Biochemist: The target is serine acetyltransferase from Hyphomicrobiales, an enzyme of cysteine biosynthesis, and the binder is a nanobody.

Target sequence: MNIILRESAMQKIENELMRTVGLKQLVREDLEVNQRDWGRPGTRAAVVYRFGVWARSREHGLTRFIFSALHSLVNRYIRNVYGIEISPTAKIGRRLHIGHQGGIVIHRHATIGDDLLIRQGVTLGIGGIDRREFGPEFAPVLGDRVDLGVGAVVMGKVRIGNDVKIGPNAVVVTDVPDSTTVMAPPSRFMSRPKAD

Starting nanobody: EVQLQESGGGLVQAGGSLRLSCAASGSISRNAVMGWYRQAPGKQREVVAVIYVKNITYYVDSVKGRFTISRDNAKNTVYLQMNSLKPEDTAVYYCNVDQQASPDPPEWGKGTLVTVSS

Predicted complex (target, then binder):
């Protein structure tokens, strides 16, 4: 028996959304926003995330260990093949829409509302500026209906409001109010020195 | 189950240079956040430099312009080039790997001592 996951698999996760809505309904809603296509990497990643939360929410320790080990194995495939990294400890609301794959990272302590749209190359992470910045209070908190453009980075202790759009390759390290669009700076043009 | 091994520490005169290396064993995500921290005697551990995805970097103000963090994903190794060293840089330097999407906490190295003599 592989004991690599013993400590994490023995820890029960409290997830209010999983407790009140349940695995079946959450998966059904995720399927809806991912074009009802089980073949899409984004669909598979969302379903595996919900399964991971469900597994770690089991009351019985042996059951929790077995299903958490299974989740970890399958989640490794999602990470290595599709490039989508989501911890079951992240708190993600209903209707998780993952538009593409590759380079997607959602921090283990992130809290995200309903109707997230996340695209390839997006990182929701912690800054790690001091030793205390590894705790849950230092991870990003996103509201409802947030739209994350290709390659966007949200890093550190920031709050993103509802109905926010973060444009391609934007780097967000400060709070963003509701109903706001964040854009990356435009390209800089620099002339090359002429030989002679 | 990732193990971290620092190297490159030692004794150096003020104004000198050292390059620290931290090699990770085991499977590490290409998107892991890696960093260097230090702890001087009687002080709490503080951040020195962190390298994020897309090579976004952070440095504490006291080392900006003197230290450079870099990583080699093929070798699962993070480096800290330390130039223009000062006696106040004397500390045990630790590397840290945070896989971010794992439920497990960040992994710490055992540390390597850097001593800068005046």
């Amino acid at each position: 028996m592989n004991i690599i996951l013993r400590e994490s698999a023995m820890q029960k996760i409290e997830n209010e959304l999983m407790r009140t809505v349940g695995l079946k309904q959450l998966v059904r809603e995720d399927l809806e926003v991912n074009q009802r296509d089980w073949g899409r990497p984004g669909t598979r990643a969302a379903v595996v995330y919900r399964f991971g939360v469900w597994a770690r929410s089991r009351e019985h320790g042996l059951t929790r260990f077995i299903f958490s080990a299974l989740h970890s194995l399958v989640n490794r495939y999602i990470r290595n093949v599709y490039g989508i990294e989501i911890s079951p400890t992240a708190k993600i609301g209903r209707r998780l829409h993952i538009g593409h794959q590759g380079g997607i990272v959602i921090h283990r302590h992130a809290t995200i509302g309903d109707d997230l749209l996340i695209r390839q190359g997006v990182t929701l992470g912690i800054g790690g500026i001091d030793r205390r910045e590894f705790g849950p209070e230092f991870a990003p908190v996103l509201g409802d209906r947030v739209d994350l453009g290709v390659g966007a980075v949200v890093m550190g202790k920031v709050r993103i409001g509802n109905d926010v759009k973060i444009g391609p390759n934007a780097v967000v390290v400060t709070d963003v109010p509701d109903s706001t669009t964040v854009m990356a700076p435009p390209s800089r043009f620099m002339s090359r020195p002429k030989a002679d | 189950e990732v193990q971290l091994q620092e190297s490159g520490g030692g004794l150096v005169q003020a104004g000198g240079s050292l390059r620290l290396s931290c090699a990770a064993s085991g499977s590490i995500s290409r998107n892991a956040v890696m960093g260097w921290y230090r702890q001087a005697p009687g002080k709490q551990r503080e951040v020195v430099a962190v390298i994020y995805v897309k090579n976004i970097t952070y440095y504490v103000d006291s080392v900006k312009g003197r230290f450079t963090i870099s990583r080699d994903n093929a070798k699962n190794t993070v480096y800290l080039q330390m130039n223009s060293l000062k006696p106040e840089d004397t500390a045990v330097y630790y590397c840290n790997v945070d896989q971010q999407a794992s439920p497990d906490p960040p992994e710490w190295g055992k540390g390597t001592l850097v001593t800068v003599s005046s």

Numbering is sequential along each chain and follows no antibody scheme. What is the site like?

Structural biologist: It is mostly loops and strands, offering charged side chains such as Glu85 and Arg108, hydrophobic ones such as Phe134 and Met155, and exposed backbone from Ile126 to Gly128. All three of the nanobody's CDR loops reach it, along with some framework. The structures and binding effects here are all computed, and only experiments could confirm them.

Biochemist: What does P106E, in CDR3, do?

Structural biologist: It scores below the starting design. The binder's Pro106 rests against the target's Phe134, and a charged glutamate is probably a poorer partner for that aromatic ring. The mutant can't be placed reliably, so its own contacts are unknown.

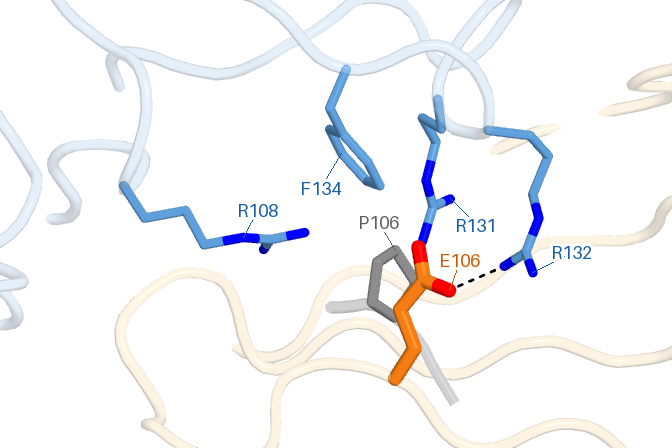
P106E near the target's Arg108 and Phe134, with the old side chain gray, the new one orange and target residues blue. Throughout, dashed lines are the polar contacts of just the one model drawn; a bond that most other predictions lack is treated as absent in the text.

Biochemist: And S27N with S29D, in CDR1?

Structural biologist: The pair is predicted to diminish binding. The binder's Ser27 only grazes the target's Arg79, while Ser29 hydrogen-bonds to the target's Glu85. Aspartate might repel that glutamate, but no dependable structure emerges, and neither mutation can be blamed individually.

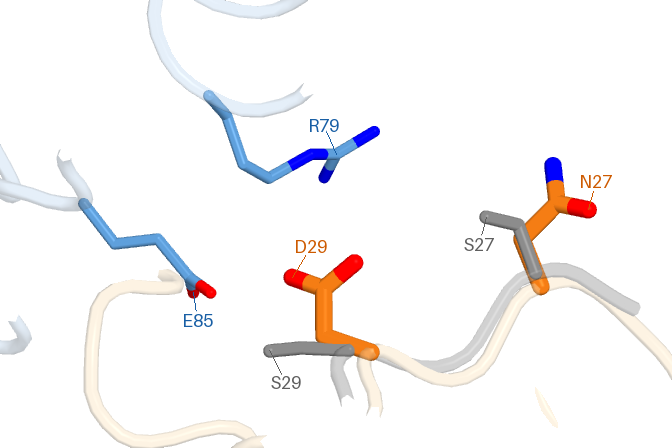
S27N and S29D with the target's Arg79 and Glu85.

Biochemist: How about Y58M in CDR2 with P103T in CDR3?

Structural biologist: That scores about level, so the start remains the working design. Met58 leans on the target's Ile129 as the tyrosine does, and Thr103 meets the target's Pro88, whereas the proline only skims the surface. Elsewhere, the binder's Tyr37, Tyr52 and Ala101 lose hydrogen bonds to the target's backbone, so gains and losses may cancel.

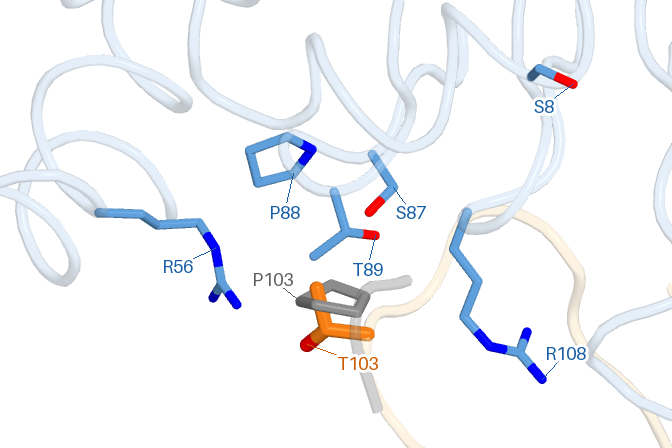
P103T with the target's Arg56, Pro88 and Thr89.

Biochemist: What about A101V and P103Y, both in CDR3?

Structural biologist: The predicted effect is strongly negative. The binder's Ala101 fits against the target's Glu85 and Ile86, with a backbone hydrogen bond to Ser87. A branched valine might crowd that spot, or tyrosine might be too bulky at 103. The mutant's placement is uncertain, and I can't separate the two.

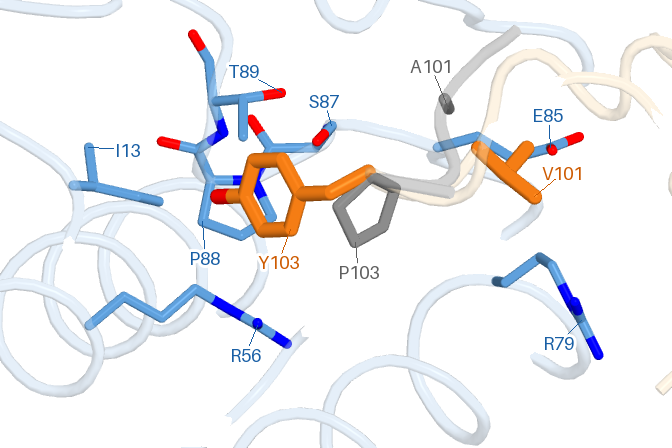
A101V and P103Y laid onto the earlier design's pose, with the target's Arg56, Glu85 and Ser87.

Biochemist: And P103D alone?

Structural biologist: It underperforms the working design in silico. The binder's Pro103 lightly brushes the target's Ser8, Arg56, Ser87, Thr89 and Arg108. An acid near arginines looks reasonable, so these contacts don't explain the decline, and the aspartate has no trustworthy modelled position.

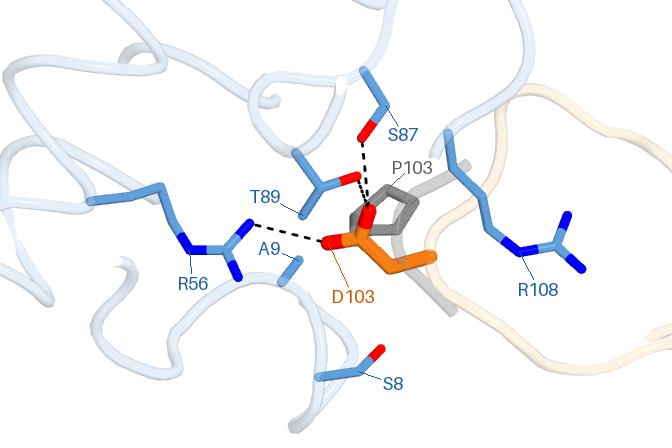
P103D with the target's Ser8, Arg56 and Arg108.

Biochemist: How does A101Q fare?

Structural biologist: It is predicted to destabilize the complex greatly. No clear binding geometry emerges, but this time the binder's position 101 changes alone. I infer that its close approach to the target's Glu85 and Ile86 leaves little room beyond alanine's methyl group.

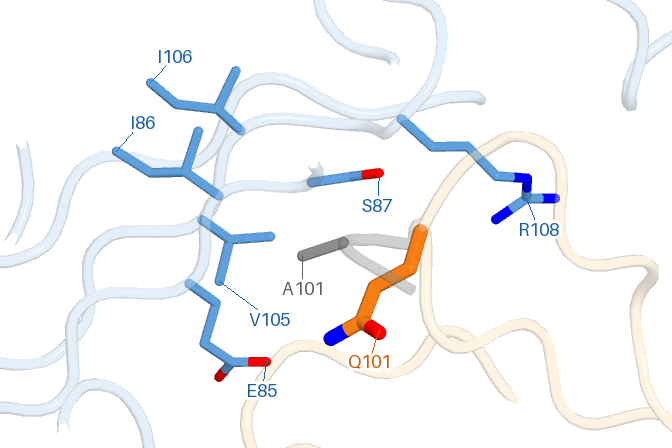
A101Q laid onto the earlier design's pose, with the target's Glu85, Ile86 and Ser87.

Biochemist: What happens with Y52N, in CDR2?

Structural biologist: The predicted effect is negative. The binder's Tyr52 lies against the target's Gly127 and Met155 and hydrogen-bonds to the Gly127 backbone. The smaller asparagine may give up that packing, although the mutant's arrangement is too uncertain to show it.

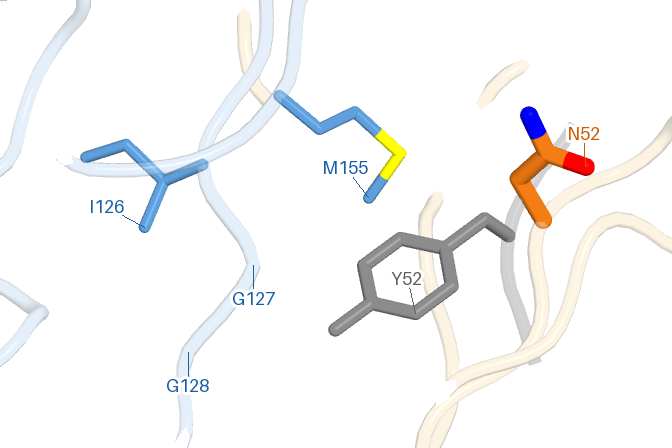
Y52N with the target's Ile126, Gly127, Gly128 and Met155.

Biochemist: And P106V, back in CDR3?

Structural biologist: It scores far below the working design, with no convincing placement. Valine is hydrophobic, so that property alone seems insufficient beside the target's Phe134. Since glutamate also loses here, proline's ring shape or its restraint on the binder's backbone may be what matters.

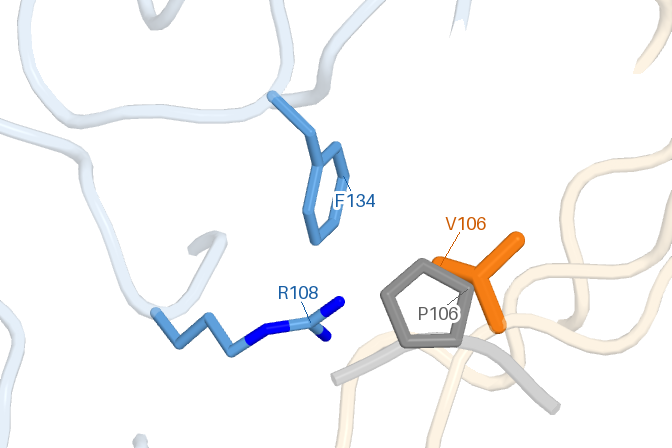
P106V with the target's Arg108 and Phe134.

Biochemist: What about P103E?

Structural biologist: It is predicted to boost binding, and this mutant becomes the working design. Where proline hardly engages, Glu103 forms a salt bridge with the target's Arg56 and rests against Thr89, although the binder's Ala101 loses its backbone bond to the target's Ser87. Glutamate is one methylene longer than aspartate, which suggests that the charge helps only with enough reach.

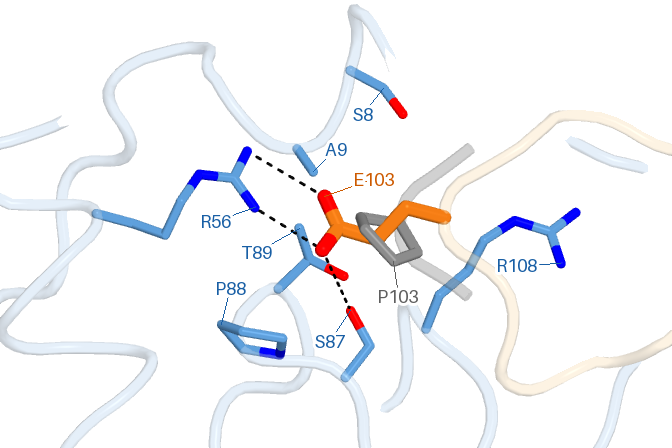
P103E with the target's Arg56, Ser87 and Thr89.

Biochemist: From there, what do E103D and D104E do in CDR3?

Structural biologist: They are predicted to diminish binding sharply. In the working design, Glu103 pairs with the target's Arg56, while Asp104 makes a salt bridge to the target's Arg6 and a hydrogen bond to Ser8. The swap preserves net charge, so the position of each carboxylate probably matters, though the new contacts are unresolved.

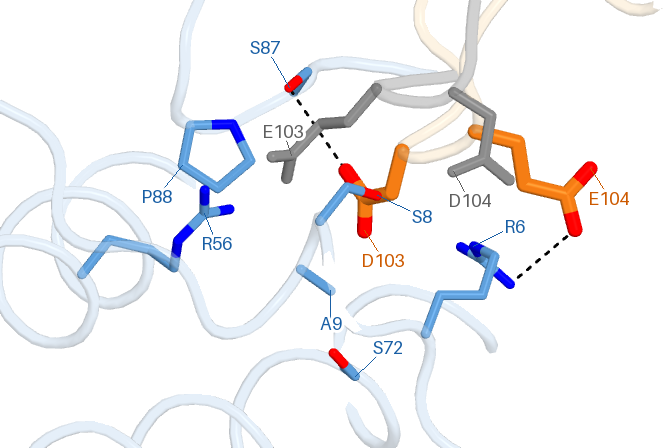
E103D and D104E with the target's Arg6, Ser8 and Arg56.

Biochemist: And E103D with V53L, in CDR2?

Structural biologist: That pair underperforms badly in silico. The binder's Val53 sits against the target's Val153, where leucine may fit less well, and shortening Glu103 could break its bridge to the target's Arg56. Either could be responsible, and there is no reliable structure to consult.

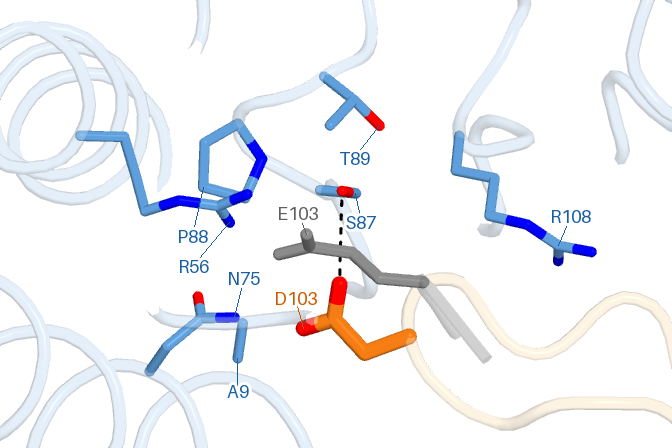
E103D with the target's Arg56, Pro88 and Thr89.

Biochemist: How does S102G, in CDR3, compare?

Structural biologist: It scores far below the working design and can't be positioned with confidence. The binder's Ser102 hydrogen-bonds to the target's Arg108 through its backbone, which glycine could also do, so that contact doesn't explain the loss. Glycine may make the loop too flexible.

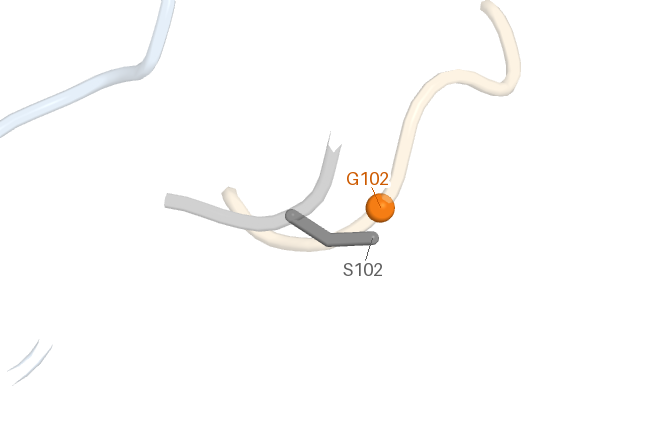
S102G, with no target residue close enough to be drawn.

Biochemist: What about E103D with D104R?

Structural biologist: The predicted effect is large and negative. Arginine at the binder's position 104 would put a positive charge by the target's Arg6, replacing attraction with repulsion, while Asp103 may fall short of the target's Arg56. Both ideas rest on the old contacts, since the new ones are uncertain.

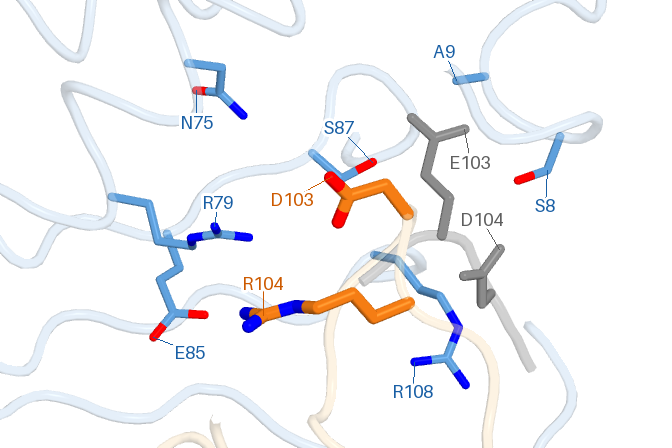
E103D and D104R laid onto the earlier design's pose, with the target's Ser8, Glu85 and Arg108.

Biochemist: And Y52N, now with Glu103 present?

Structural biologist: It is predicted to destabilize the complex severely. In this working design Tyr52 still lies against the target's Gly127 and Met155. The mutant has no well-defined placement, but asparagine apparently can't make up for the aromatic ring in this setting either.

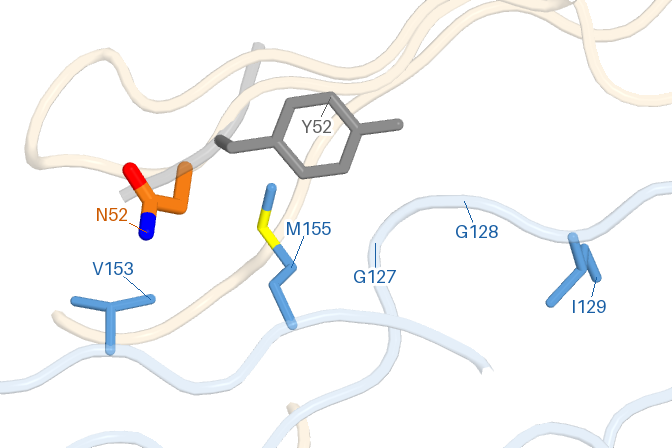
Y52N with the target's Gly127, Ile129 and Met155.

Biochemist: What about Y52N with T57L, both in CDR2?

Structural biologist: Together they are predicted to stabilize the complex greatly, and both join the working design. Asn52 gives up tyrosine's contact with the target's Gly127, keeps Met155 and hydrogen-bonds to the Ile126 backbone. The binder's Val50, Lys54 and Ile56 gain packing against the target's Gly128, Gly151 and Met155, respectively.

Neither threonine nor leucine at 57 touches the target steadily, yet T57L is all that distinguishes this mutant from the previous one. Leucine may reshape CDR2 so that asparagine and its neighbors settle closer. Its effect without Asn52 is unknown.

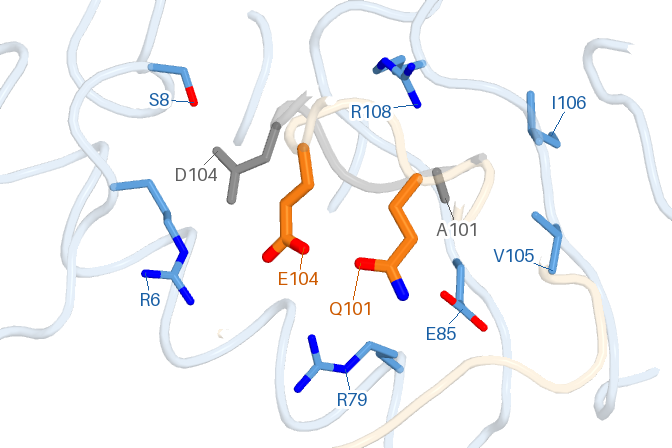
A101Q and D104E laid onto the earlier design's pose, with the target's Arg6, Ser8 and Glu85.

Biochemist: Before those two mutations join, how does A101Q with D104E compare with the design carrying only P103E?

Structural biologist: That mutant, which falls between Y52N alone and the CDR2 pair, scores far below it and is not kept. The binder's Ala101 touches the target's Glu85, and Asp104 engages the target's Arg6 and Ser8. Longer side chains may disturb both spots, though the new geometry is unclear. A101Q already loses heavily alone, so the cost of D104E is unknown.

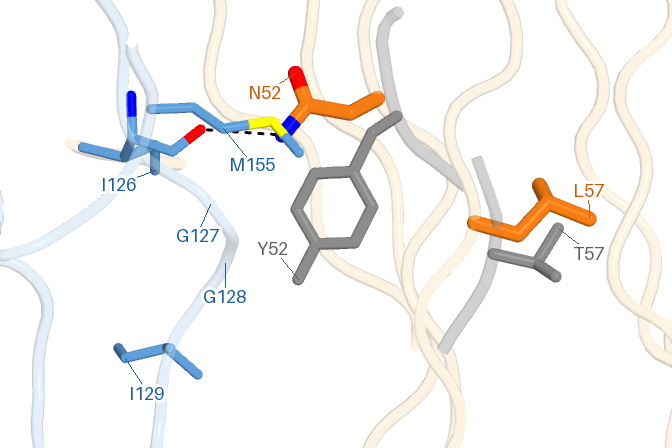
Y52N and T57L with the target's Ile126, Gly128 and Met155.

Biochemist: With Asn52, Leu57 and Glu103 in place, what does S102G do?

Structural biologist: It again underperforms by a wide margin in silico. The binder's Ser102 still makes its backbone bond to the target's Arg108, and the glycine mutant yields no dependable complex. The same result in both settings fits the idea that this stretch of CDR3 tolerates extra flexibility poorly.

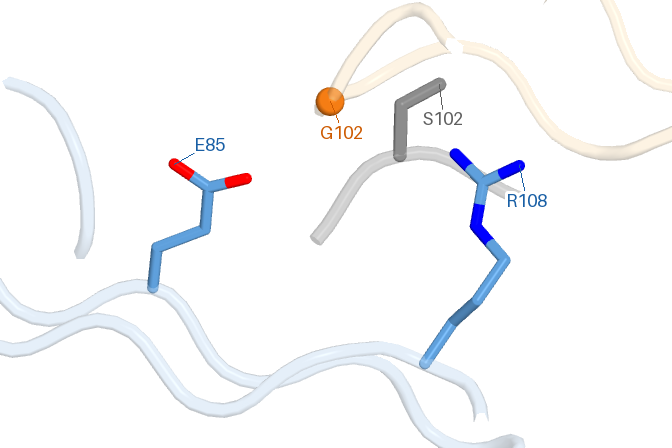
S102G with the target's Glu85 and Arg108.

Biochemist: Which design comes out best overall?

Structural biologist: The one carrying Y52N, T57L and P103E. It scores far above the start, and its interface is predicted with moderate confidence.

Final nanobody: EVQLQESGGGLVQAGGSLRLSCAASGSISRNAVMGWYRQAPGKQREVVAVINVKNILYYVDSVKGRFTISRDNAKNTVYLQMNSLKPEDTAVYYCNVDQQASEDPPEWGKGTLVTVSS

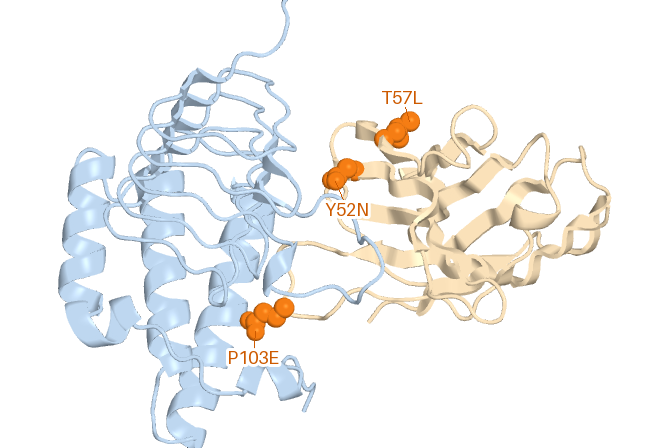
The whole final complex, with the target pale blue, the binder pale orange and side chains that differ from the start as orange spheres.

Biochemist: So what does this target want from a binder?

Structural biologist: In CDR3, the predictions favor well-placed acids: Asp98, Glu103 and Asp104 pair with the target's Arg108, Arg56 and Arg6, respectively, and 103 appears to need glutamate's length. They also favor a small Ala101 against the target's Glu85, Gln100 and Ser102 with backbone bonds to the target's Arg108, and Pro106 against the target's Phe134. In CDR1, Asn31 supplies a neutral hydrogen-bond partner for the target's Glu85.

In CDR2, they favor hydrophobic Val53 and Ile56 on the target's patch around Val153 and Met155, with Asn52 reaching the target's backbone, provided Leu57 accompanies it. They argue against Asn52 alone, bulk at 101, glycine at 102, aspartate at 103 and glutamate or valine at 106. Less certainly, because those mutations come only in pairs, they also disfavor an acid at 29 and replacing Asp104.